# Mutations in a nanobody against an Enterococcus PTS EIIA protein

The target is a PTS EIIA type-4 domain-containing protein from Enterococcus, possibly just one domain of it.

Target sequence: MKTGILLVSHSNLANGMKTATEFVAGEQKHFYAIGLDSSGIETFKKNLLLTLKQLENEVTNLIIICDIPSGSPGANALVLANETSLPTKVISGMNLALILELVLMRELKELDTLVADAINSAIASISILNLEDERENEDDCF

Starting nanobody, numbered sequentially along the chain: QVQLQESGGGLVQAGGSLRLSCAASGNIGLLIMWGWYRQAPGKEREFVAAILWFGAKAYADSVKGRFTISRDNAKNTVYLQMNSLKPEDTAVYYCASNRGTYWGQGTQVTVSS

The predicted pose of the binder on its target:
Amino acid sequence: MKTGILLVSHSNLANGMKTATEFVAGEQKHFYAIGLDSSGIETFKKNLLLTLKQLENEVTNLIIICDIPSGSPGANALVLANETSLPTKVISGMNLALILELVLMRELKELDTLVADAINSAIASISILNLEDERENEDDCF
Amino acid sequence: QVQLQESGGGLVQAGGSLRLSCAASGNIGLLIMWGWYRQAPGKEREFVAAILWFGAKAYADSVKGRFTISRDNAKNTVYLQMNSLKPEDTAVYYCASNRGTYWGQGTQVTVSS
Repeated sequence: MKTGILLVSHSNLANGMKTATEFVAGEQKHFYAIGLDSSGIETFKKNLLLTLKQLENEVTNLIIICDIPSGSPGANALVLANETSLPTKVISGMNLALILELVLMRELKELDTLVADAINSAIASISILNLEDERENEDDCF
Repeated sequence: QVQLQESGGGLVQAGGSLRLSCAASGNIGLLIMWGWYRQAPGKEREFVAAILWFGAKAYADSVKGRFTISRDNAKNTVYLQMNSLKPEDTAVYYCASNRGTYWGQGTQVTVSS
């Protein structure tokens, strides 16, 4: 089973997250990012369709991560992915811990478990940091 | 440039417990994922458990509920607590990092009936 991961966002957010992910984890296969920018929605849709067609040839499952709920990138990704043969999960909310778990553990867990665990990790990663906790974790900080 | 060293293997009776350790040294700032794999005689190496540096974990179905992976951040050491051991768990256990970029030498676990 091969799971593709597609990041979609307003502007360069998706590309920035892909770059940050690959800086930490190294280059990742079947891992793409598409942003909606000043080139407009039709260019975004075209790039999205081309990427989805490529993924159909590479993977058996798809995870799409969009930046915010009810935004154009996520809405268009939902519609176009539904027109493919790929079983697809769409997650709203772009978070580096989420993406890293999905990318690094996608071959180690079943899809439903992977997605549920990664969402829980993402929520847990959003926290208030304080000086005492940072000193205790200093040797483990990335 | 990362070295992984396993320890804690041995002979144990069915139903018993063992704790494996994997100590990492060298350029450990590059390690984001640790895993345990095992290979029984005549079989292919199989996944057992993995942990990411922020604590996310994965387990093979065959060991869920019996094995626990954990990490000691201060010691740069990853553990595999193996409880309720079965003869089927007999294998050489390998520590690996970053999806098998680095491998340890392996430690033998033998579970007698």

Every structure here, and every gain, loss or lack of change in binding, is a computational estimate rather than a measurement.

## Trial 1: Trp34 to Ile

Where the binder's Trp34 becomes Ile, predicted affinity climbs. Neither side chain at this CDR1 position makes steady contact with the target, so the contacts don't explain the gain. The smaller residue may let the loop settle differently. This variant becomes the current lead.

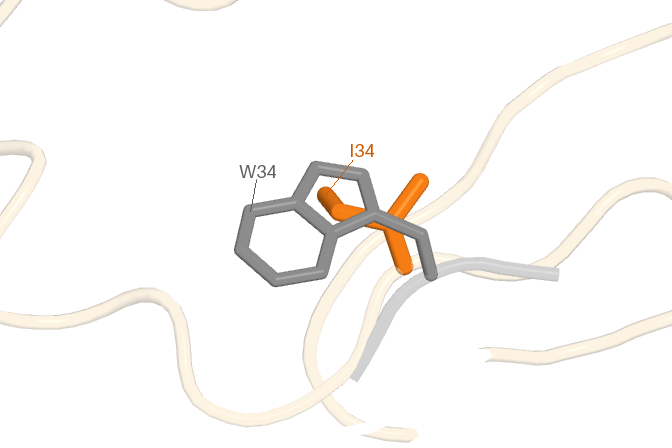
Trp34 to Ile, with the old side chain gray and the new one orange; target residues, blue in these close-ups, are too distant to appear here. Only one of the repeated predictions is pictured each time, with dashes for its possible hydrogen bonds; the text goes by what most predictions agree on, which may be fewer bonds.

## Trial 2: Tyr59 to Ile

Here we examine Tyr59 to Ile in CDR2. Predicted binding is essentially unaffected. The tyrosine only grazes target Leu108 and isoleucine has no lasting contact, so there seems to be little to lose. Tyr59 stays.

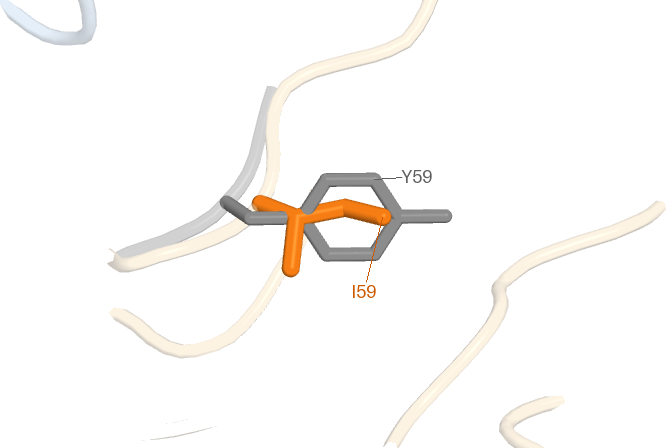
Tyr59 to Ile, with no target residue near enough to draw.

## Trial 3: Phe54 to Tyr, Lys57 to Phe, Ala58 to Phe

We evaluate Phe54 to Tyr, Lys57 to Phe and Ala58 to Phe, which together hurt predicted binding badly. The variant cannot be placed reliably on the target. In the current lead, Phe54 rests on target Ala97, Leu100 and Ser121, Lys57 hydrogen-bonds through its backbone to target Lys109, and Ala58 sits against target Met105, Leu108 and Lys109. A ring replacing that enclosed methyl group could crowd CDR2 away, though any of the mutations may be responsible. None is kept.

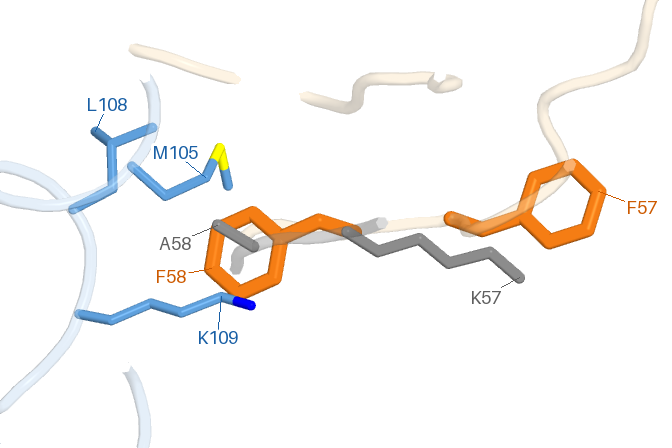
Ala58 to Phe and Lys57 to Phe, with target Met105, Leu108 and Lys109.

## Trial 4: Leu31 to Val, Ile32 to Val

With Leu31 and Ile32 both changed to Val, modelled affinity rises. Leu31 only brushes the target's C-terminal Phe142, whereas Val31 nestles against it. Val32 retains the contact with target Val24 and adds target Leu104. Shorter hydrophobic side chains may let CDR1 sit closer, and the pair goes forward together.

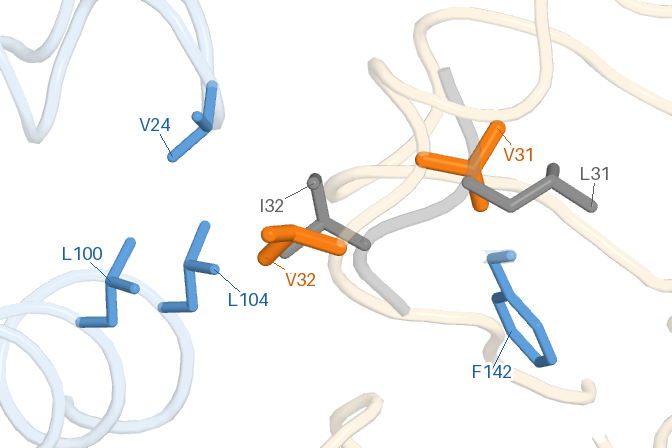
Ile32 to Val and Leu31 to Val, with target Val24, Leu100, Leu104 and Phe142.

## Trial 5: Ala50 to Pro, Ile51 to Gln, Phe54 to Trp

Next come Ala50 to Pro, Ile51 to Gln and Phe54 to Trp, all in CDR2. Predicted binding is greatly diminished, and no dependable pose emerges. Ala50 and Ile51 lie only loosely against target Met105, while Phe54 meets target Ala97, Leu100, Glu101 and Ser121. Proline could distort the strand, glutamine could disturb its hydrophobic packing, and tryptophan could be too bulky. We cannot separate these, and the current lead stands.

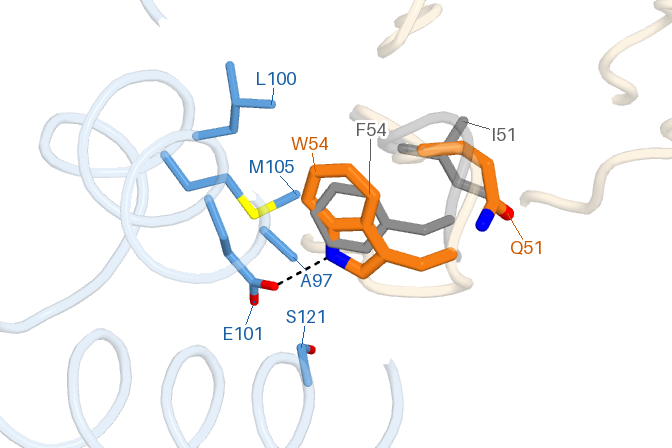
Phe54 to Trp and Ile51 to Gln, with target Ala97, Leu100, Glu101, Met105 and Ser121.

## Trial 6: Leu30 to Asn, Lys57 to Thr, Arg99 to Asn

Leu30 to Asn, Lys57 to Thr and Arg99 to Asn jointly help predicted binding. In CDR3, Arg99 hydrogen-bonds to the backbone of target Val103, lies against Leu104 and forms a salt bridge with Glu107, but also approaches the target's like-charged Arg106. Asn99 trades all this for a hydrogen bond to the backbone of target Leu104.

Asn30 skims target Phe23 and Val24 as leucine does, and Thr57 preserves the backbone bond to target Lys109. Binder Asn98 loses its bond to the backbone of target Val24. Shedding positive charge near the target's basic residues may outweigh the losses. All three mutations are kept.

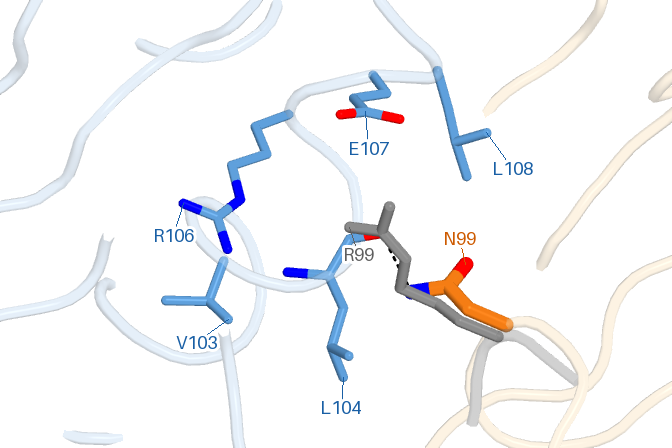
Arg99 to Asn, with target Val103, Leu104, Arg106, Glu107 and Leu108.

## Trial 7: Val32 to Leu, Phe54 to Ala, Thr57 to Asp

Where Val32 becomes Leu, Phe54 becomes Ala and Thr57 becomes Asp, computed affinity slips. Leu32 touches the same target residues as valine, and Asp57 keeps the backbone bond. Ala54, however, gives up target Ala97, Leu100 and Ser121, while binder Ala56 and Ala58 come away from target Glu101 and Met105. An underfilled position 54 is the likeliest cause, though it is not isolated. The set is dropped.

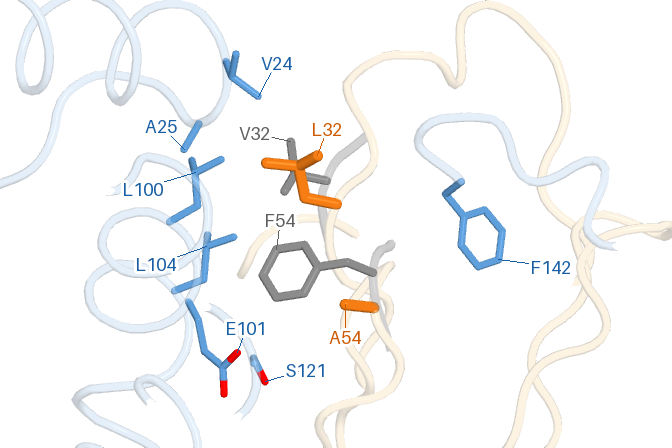
Val32 to Leu and Phe54 to Ala, with target residues including Val24, Leu100, Leu104 and Ser121.

## Trial 8: Met33 to Gln, Leu52 to Met, Trp53 to Tyr

Here we examine Met33 to Gln, Leu52 to Met and Trp53 to Tyr. Predicted binding is enhanced. Gln33 gives up target Leu108, but stays against Leu104 and Met105 and hydrogen-bonds to the Leu104 backbone, which methionine's side chain cannot do. Met52 covers target Glu101, Leu104 and Met105 just as leucine does. Trp53 hardly reaches target Leu100, whereas Tyr53 lies against target Cys141 and Phe142.

Binder Ile34, Ala50 and Ala58 also gain contacts, while Val32 and Phe54 lose some. The new hydrogen bond and closer hold on the target's tail could both contribute. This becomes the current lead.

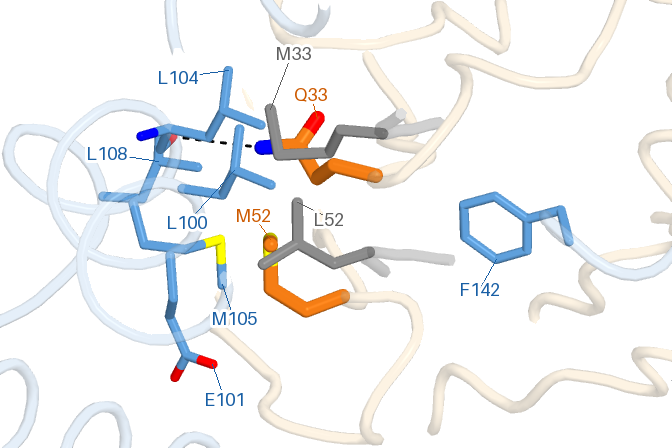
Leu52 to Met and Met33 to Gln, with target residues including Glu101, Leu104, Met105 and Leu108.

## Trial 9: Ala50 to Pro, Asn99 to Asp

We evaluate Ala50 to Pro with Asn99 to Asp, a pair that severely hurts predicted binding. Pro50 adds target Leu108 to the Met105 contact, but binder Gln33 loses Met105. Asp99 drops the hydrogen bond to target Leu104 and scarcely touches it. Aspartate lacks asparagine's amide donor, which would explain this if the partner is the backbone carbonyl. Proline is also suspect, having featured in trial 5. Neither is kept.

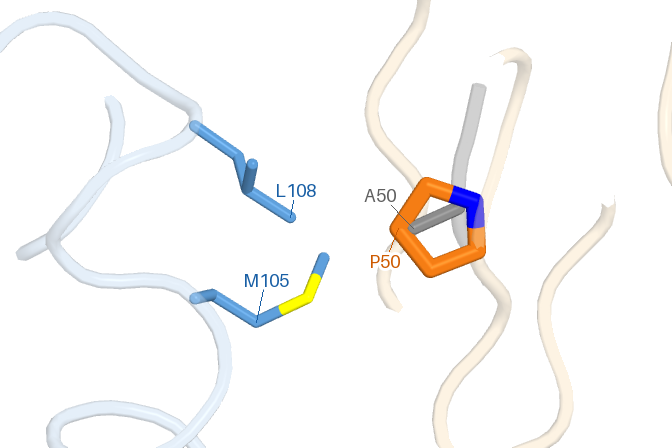
Ala50 to Pro, with target Met105 and Leu108.

## Trial 10: Tyr53 to Met, Asn98 to Asp

With Tyr53 changed to Met and Asn98 to Asp, expected affinity falls. Met53 lets go of target Cys141 and Phe142. Binder Ile34 and Val78 lose Phe142 too, although binder Ile28 picks it up. In the current lead, Asn98 again bonds to the backbone of target Val24 and rests on Leu104; Asp98 only grazes them. Replacing an amide with a charge beside hydrophobic residues is plausibly costly, but Met53 may share the blame. Both are discarded.

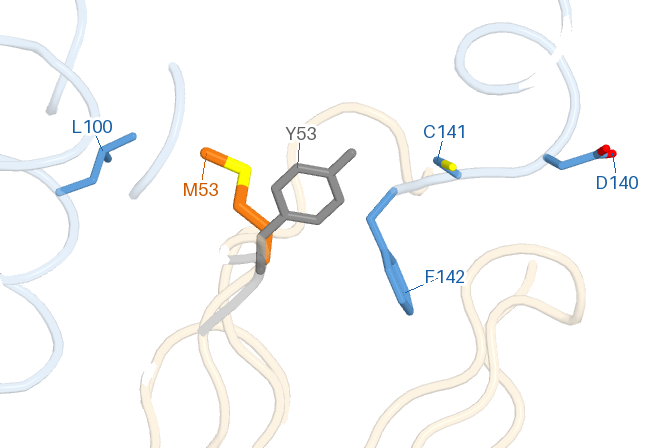
Tyr53 to Met, with target Leu100, Asp140, Cys141 and Phe142.

## Trial 11: Ile34 to Phe

Next is Ile34 to Phe, which leaves predicted binding about the same. Target Phe142 loses contact with binder position 34 and with framework Arg71, Asn76 and Val78, but finds binder Val32. Binder Phe54 gains target Ala124. The tail seems able to change partners at little cost. Ile34 stays.

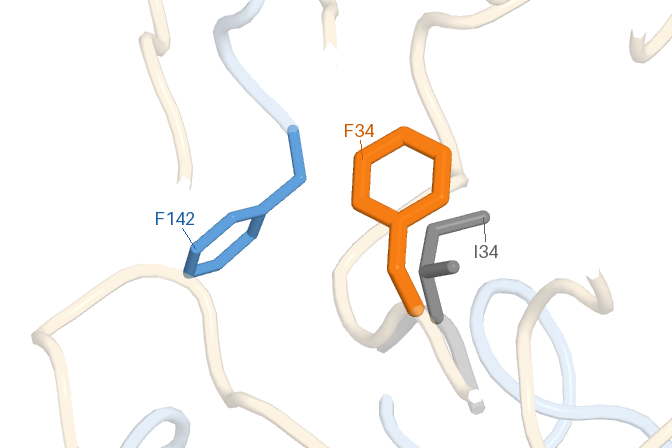
Ile34 to Phe, with target Phe142.

## Trial 12: Asn30 to Ile, Gln33 to Trp, Asn98 to Trp

Asn30 to Ile, Gln33 to Trp and Asn98 to Trp together hurt modelled binding heavily. In the current lead, Asn30 bonds to the backbone of target Phe23 and leans on Val24; Ile30 does neither. Trp33 reaches target Leu108 but forfeits the bond to Leu104. Trp98 retains a bond to target Val24, moving from Leu104 to Ala25. Several binder contacts with target Phe142 also vanish. Added hydrophobic bulk, even with new CDR2 contacts, apparently cannot make up for these losses. The current lead stands.

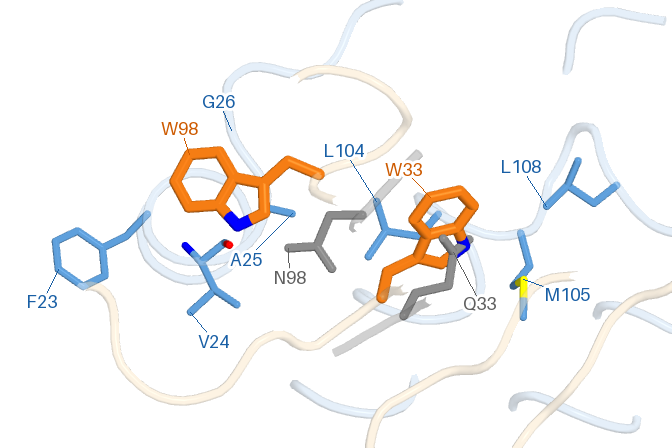
Asn98 to Trp and Gln33 to Trp, with target residues including Val24, Ala25, Leu104, Met105 and Leu108.

## Trial 13: Ile28 to Ser, Val31 to Ser, Phe54 to Asn

Where Ile28 and Val31 become Ser and Phe54 becomes Asn, predicted affinity plunges, and the pose is too uncertain to read. In the current lead, Ile28 brushes target Asp139 and Cys141, Val31 meets target Phe142, and Phe54 rests on target Ala97 and Ser125. Making all three polar probably strips away too much hydrophobic contact. None goes forward.

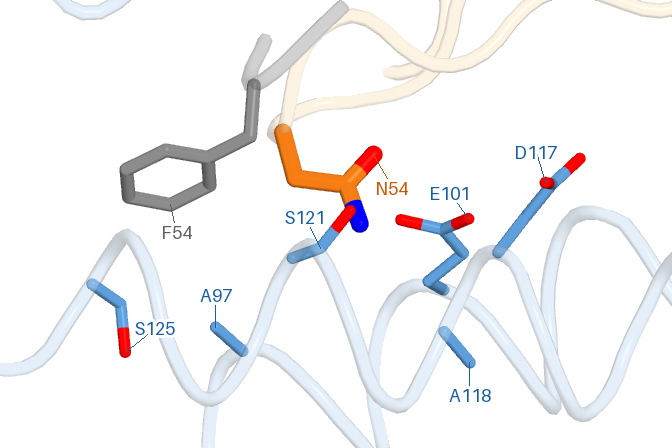
Phe54 to Asn, with the variant laid onto the earlier design's pose beside target residues including Ala97, Ser121 and Ser125.

## Trial 14: Asn30 to Pro, Ile34 to Val, Asn99 to Gln

Here we examine Asn30 to Pro, Ile34 to Val and Asn99 to Gln. Predicted binding is sharply diminished. Pro30 loses the hydrogen bond to target Phe23 and only skims Val24, and Val34 falls short of target Phe142. Gln99 looks well placed, bonding to the backbones of target Val103 and Leu104. Since trial 11 tolerates losing the position 34 contact, I suspect the proline most, though that is unproven. The set is dropped.

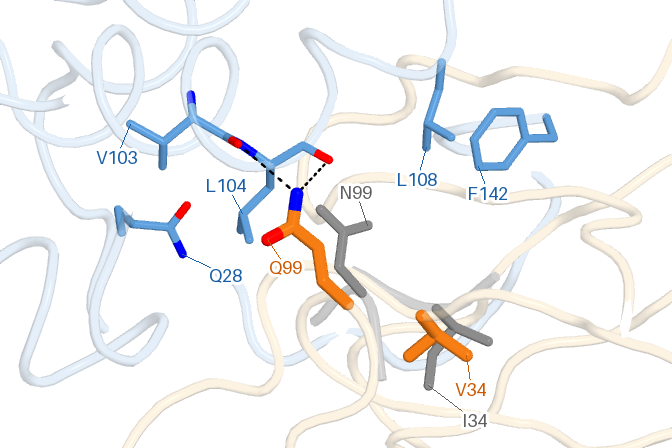
Asn99 to Gln and Ile34 to Val, with target residues including Val103, Leu104 and Phe142.

## Trial 15: Tyr59 to Ser

We evaluate Tyr59 to Ser, which neither helps nor hurts predicted binding appreciably. The faint touch on target Leu108 disappears, while binder Phe54 and Asn76 gain target Ala124 and Asp139, respectively. As with isoleucine, the position appears peripheral. Tyr59 remains.

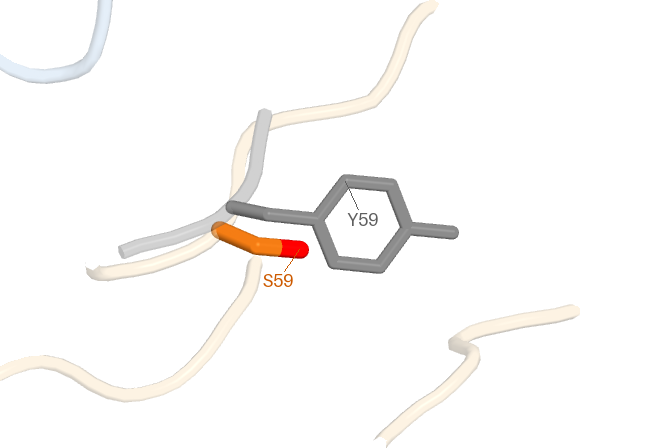
Tyr59 to Ser, with no target residue close enough to show.

## Trial 16: Tyr53 to Arg

Where Tyr53 becomes Arg, computed affinity is roughly preserved. The ring's contacts with target Cys141 and Phe142 give way to a hydrogen bond to the Cys141 backbone. This looks like an even trade, so a ring seems dispensable here, and the methionine of trial 10 offers neither interaction. Tyr53 stays.

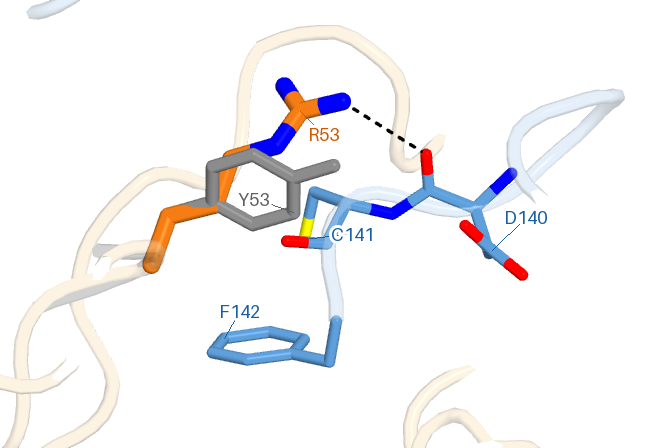
Tyr53 to Arg, with target Asp140, Cys141 and Phe142.

## Trial 17: Gly29 to Lys

Next is Gly29 to Lys in CDR1. Predicted binding is largely unaffected. Lysine lies against target Cys141, which glycine hardly reaches, but forms no salt bridge with the acidic tail. Contact between a flexible side chain and a probably mobile terminus may be worth little. Gly29 is retained.

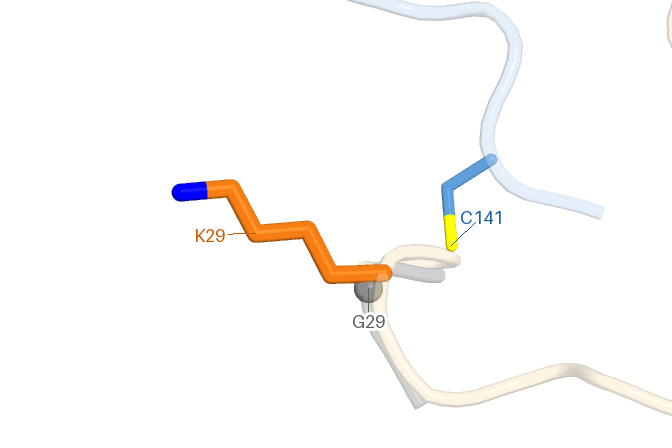
Gly29 to Lys, with target Cys141.

## Trial 18: Phe54 to Leu

We evaluate Phe54 to Leu, which helps predicted binding. Phenylalanine rests on target Ala97 and Ser125, whereas leucine settles against target Ser121. The contacts alone don't explain the gain. A medium-sized hydrophobe may fit this helical surface best, consistent with the setbacks involving Tyr, Trp, Ala and Asn, although those all come with other mutations. Leu54 is kept.

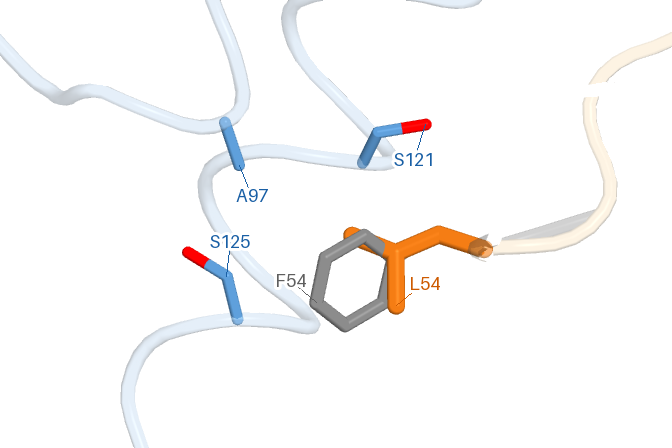
Phe54 to Leu, with target Ala97, Ser121 and Ser125.

## The final design and what the target favors

The trial 18 variant is the best overall, with a confidently modelled interface and far better predicted binding than the start. It carries Asn30, Val31, Val32, Gln33, Ile34, Met52, Tyr53, Leu54, Thr57 and Asn99.

Final sequence: QVQLQESGGGLVQAGGSLRLSCAASGNIGNVVQIGWYRQAPGKEREFVAAIMYLGATAYADSVKGRFTISRDNAKNTVYLQMNSLKPEDTAVYYCASNNGTYWGQGTQVTVSS

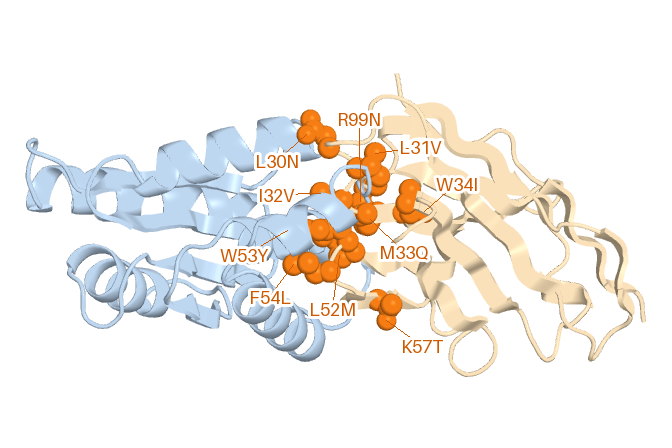
The whole final complex, with the target pale blue, the binder pale orange and side chains that differ from the start as orange spheres.

The predictions favor hydrophobic cover of the target's helices, combined with neutral amides that reach its backbone. Binder Asn30 bonds to target Phe23, Asn98 to Val24, and both Gln33 and Asn99 to Leu104. Binder Val32 covers target Val24, while Phe47, Ala50, Met52 and Ala58 spread across target Glu101, Leu104, Met105 and Leu108. Binder position 57 holds target Lys109 through its backbone, whichever side chain the posed variants carry.

Mutations tested alone favor Leu over Phe at binder position 54, and Ile over Trp at 34. Target Phe142 gathers binder Val31, Ile34, Tyr53, Arg71 and Val78, though its partners can shift. Binder position 59 is tolerant, 29 accepts Lys and 53 accepts Arg.

The predictions disfavor proline at binder positions 30 and 50, aspartate at 98 and 99, large rings at 33, 58 and 98, and tiny, polar or enlarged side chains at 54. These warnings all come from combined mutations, so each is less certain than the single-mutation results.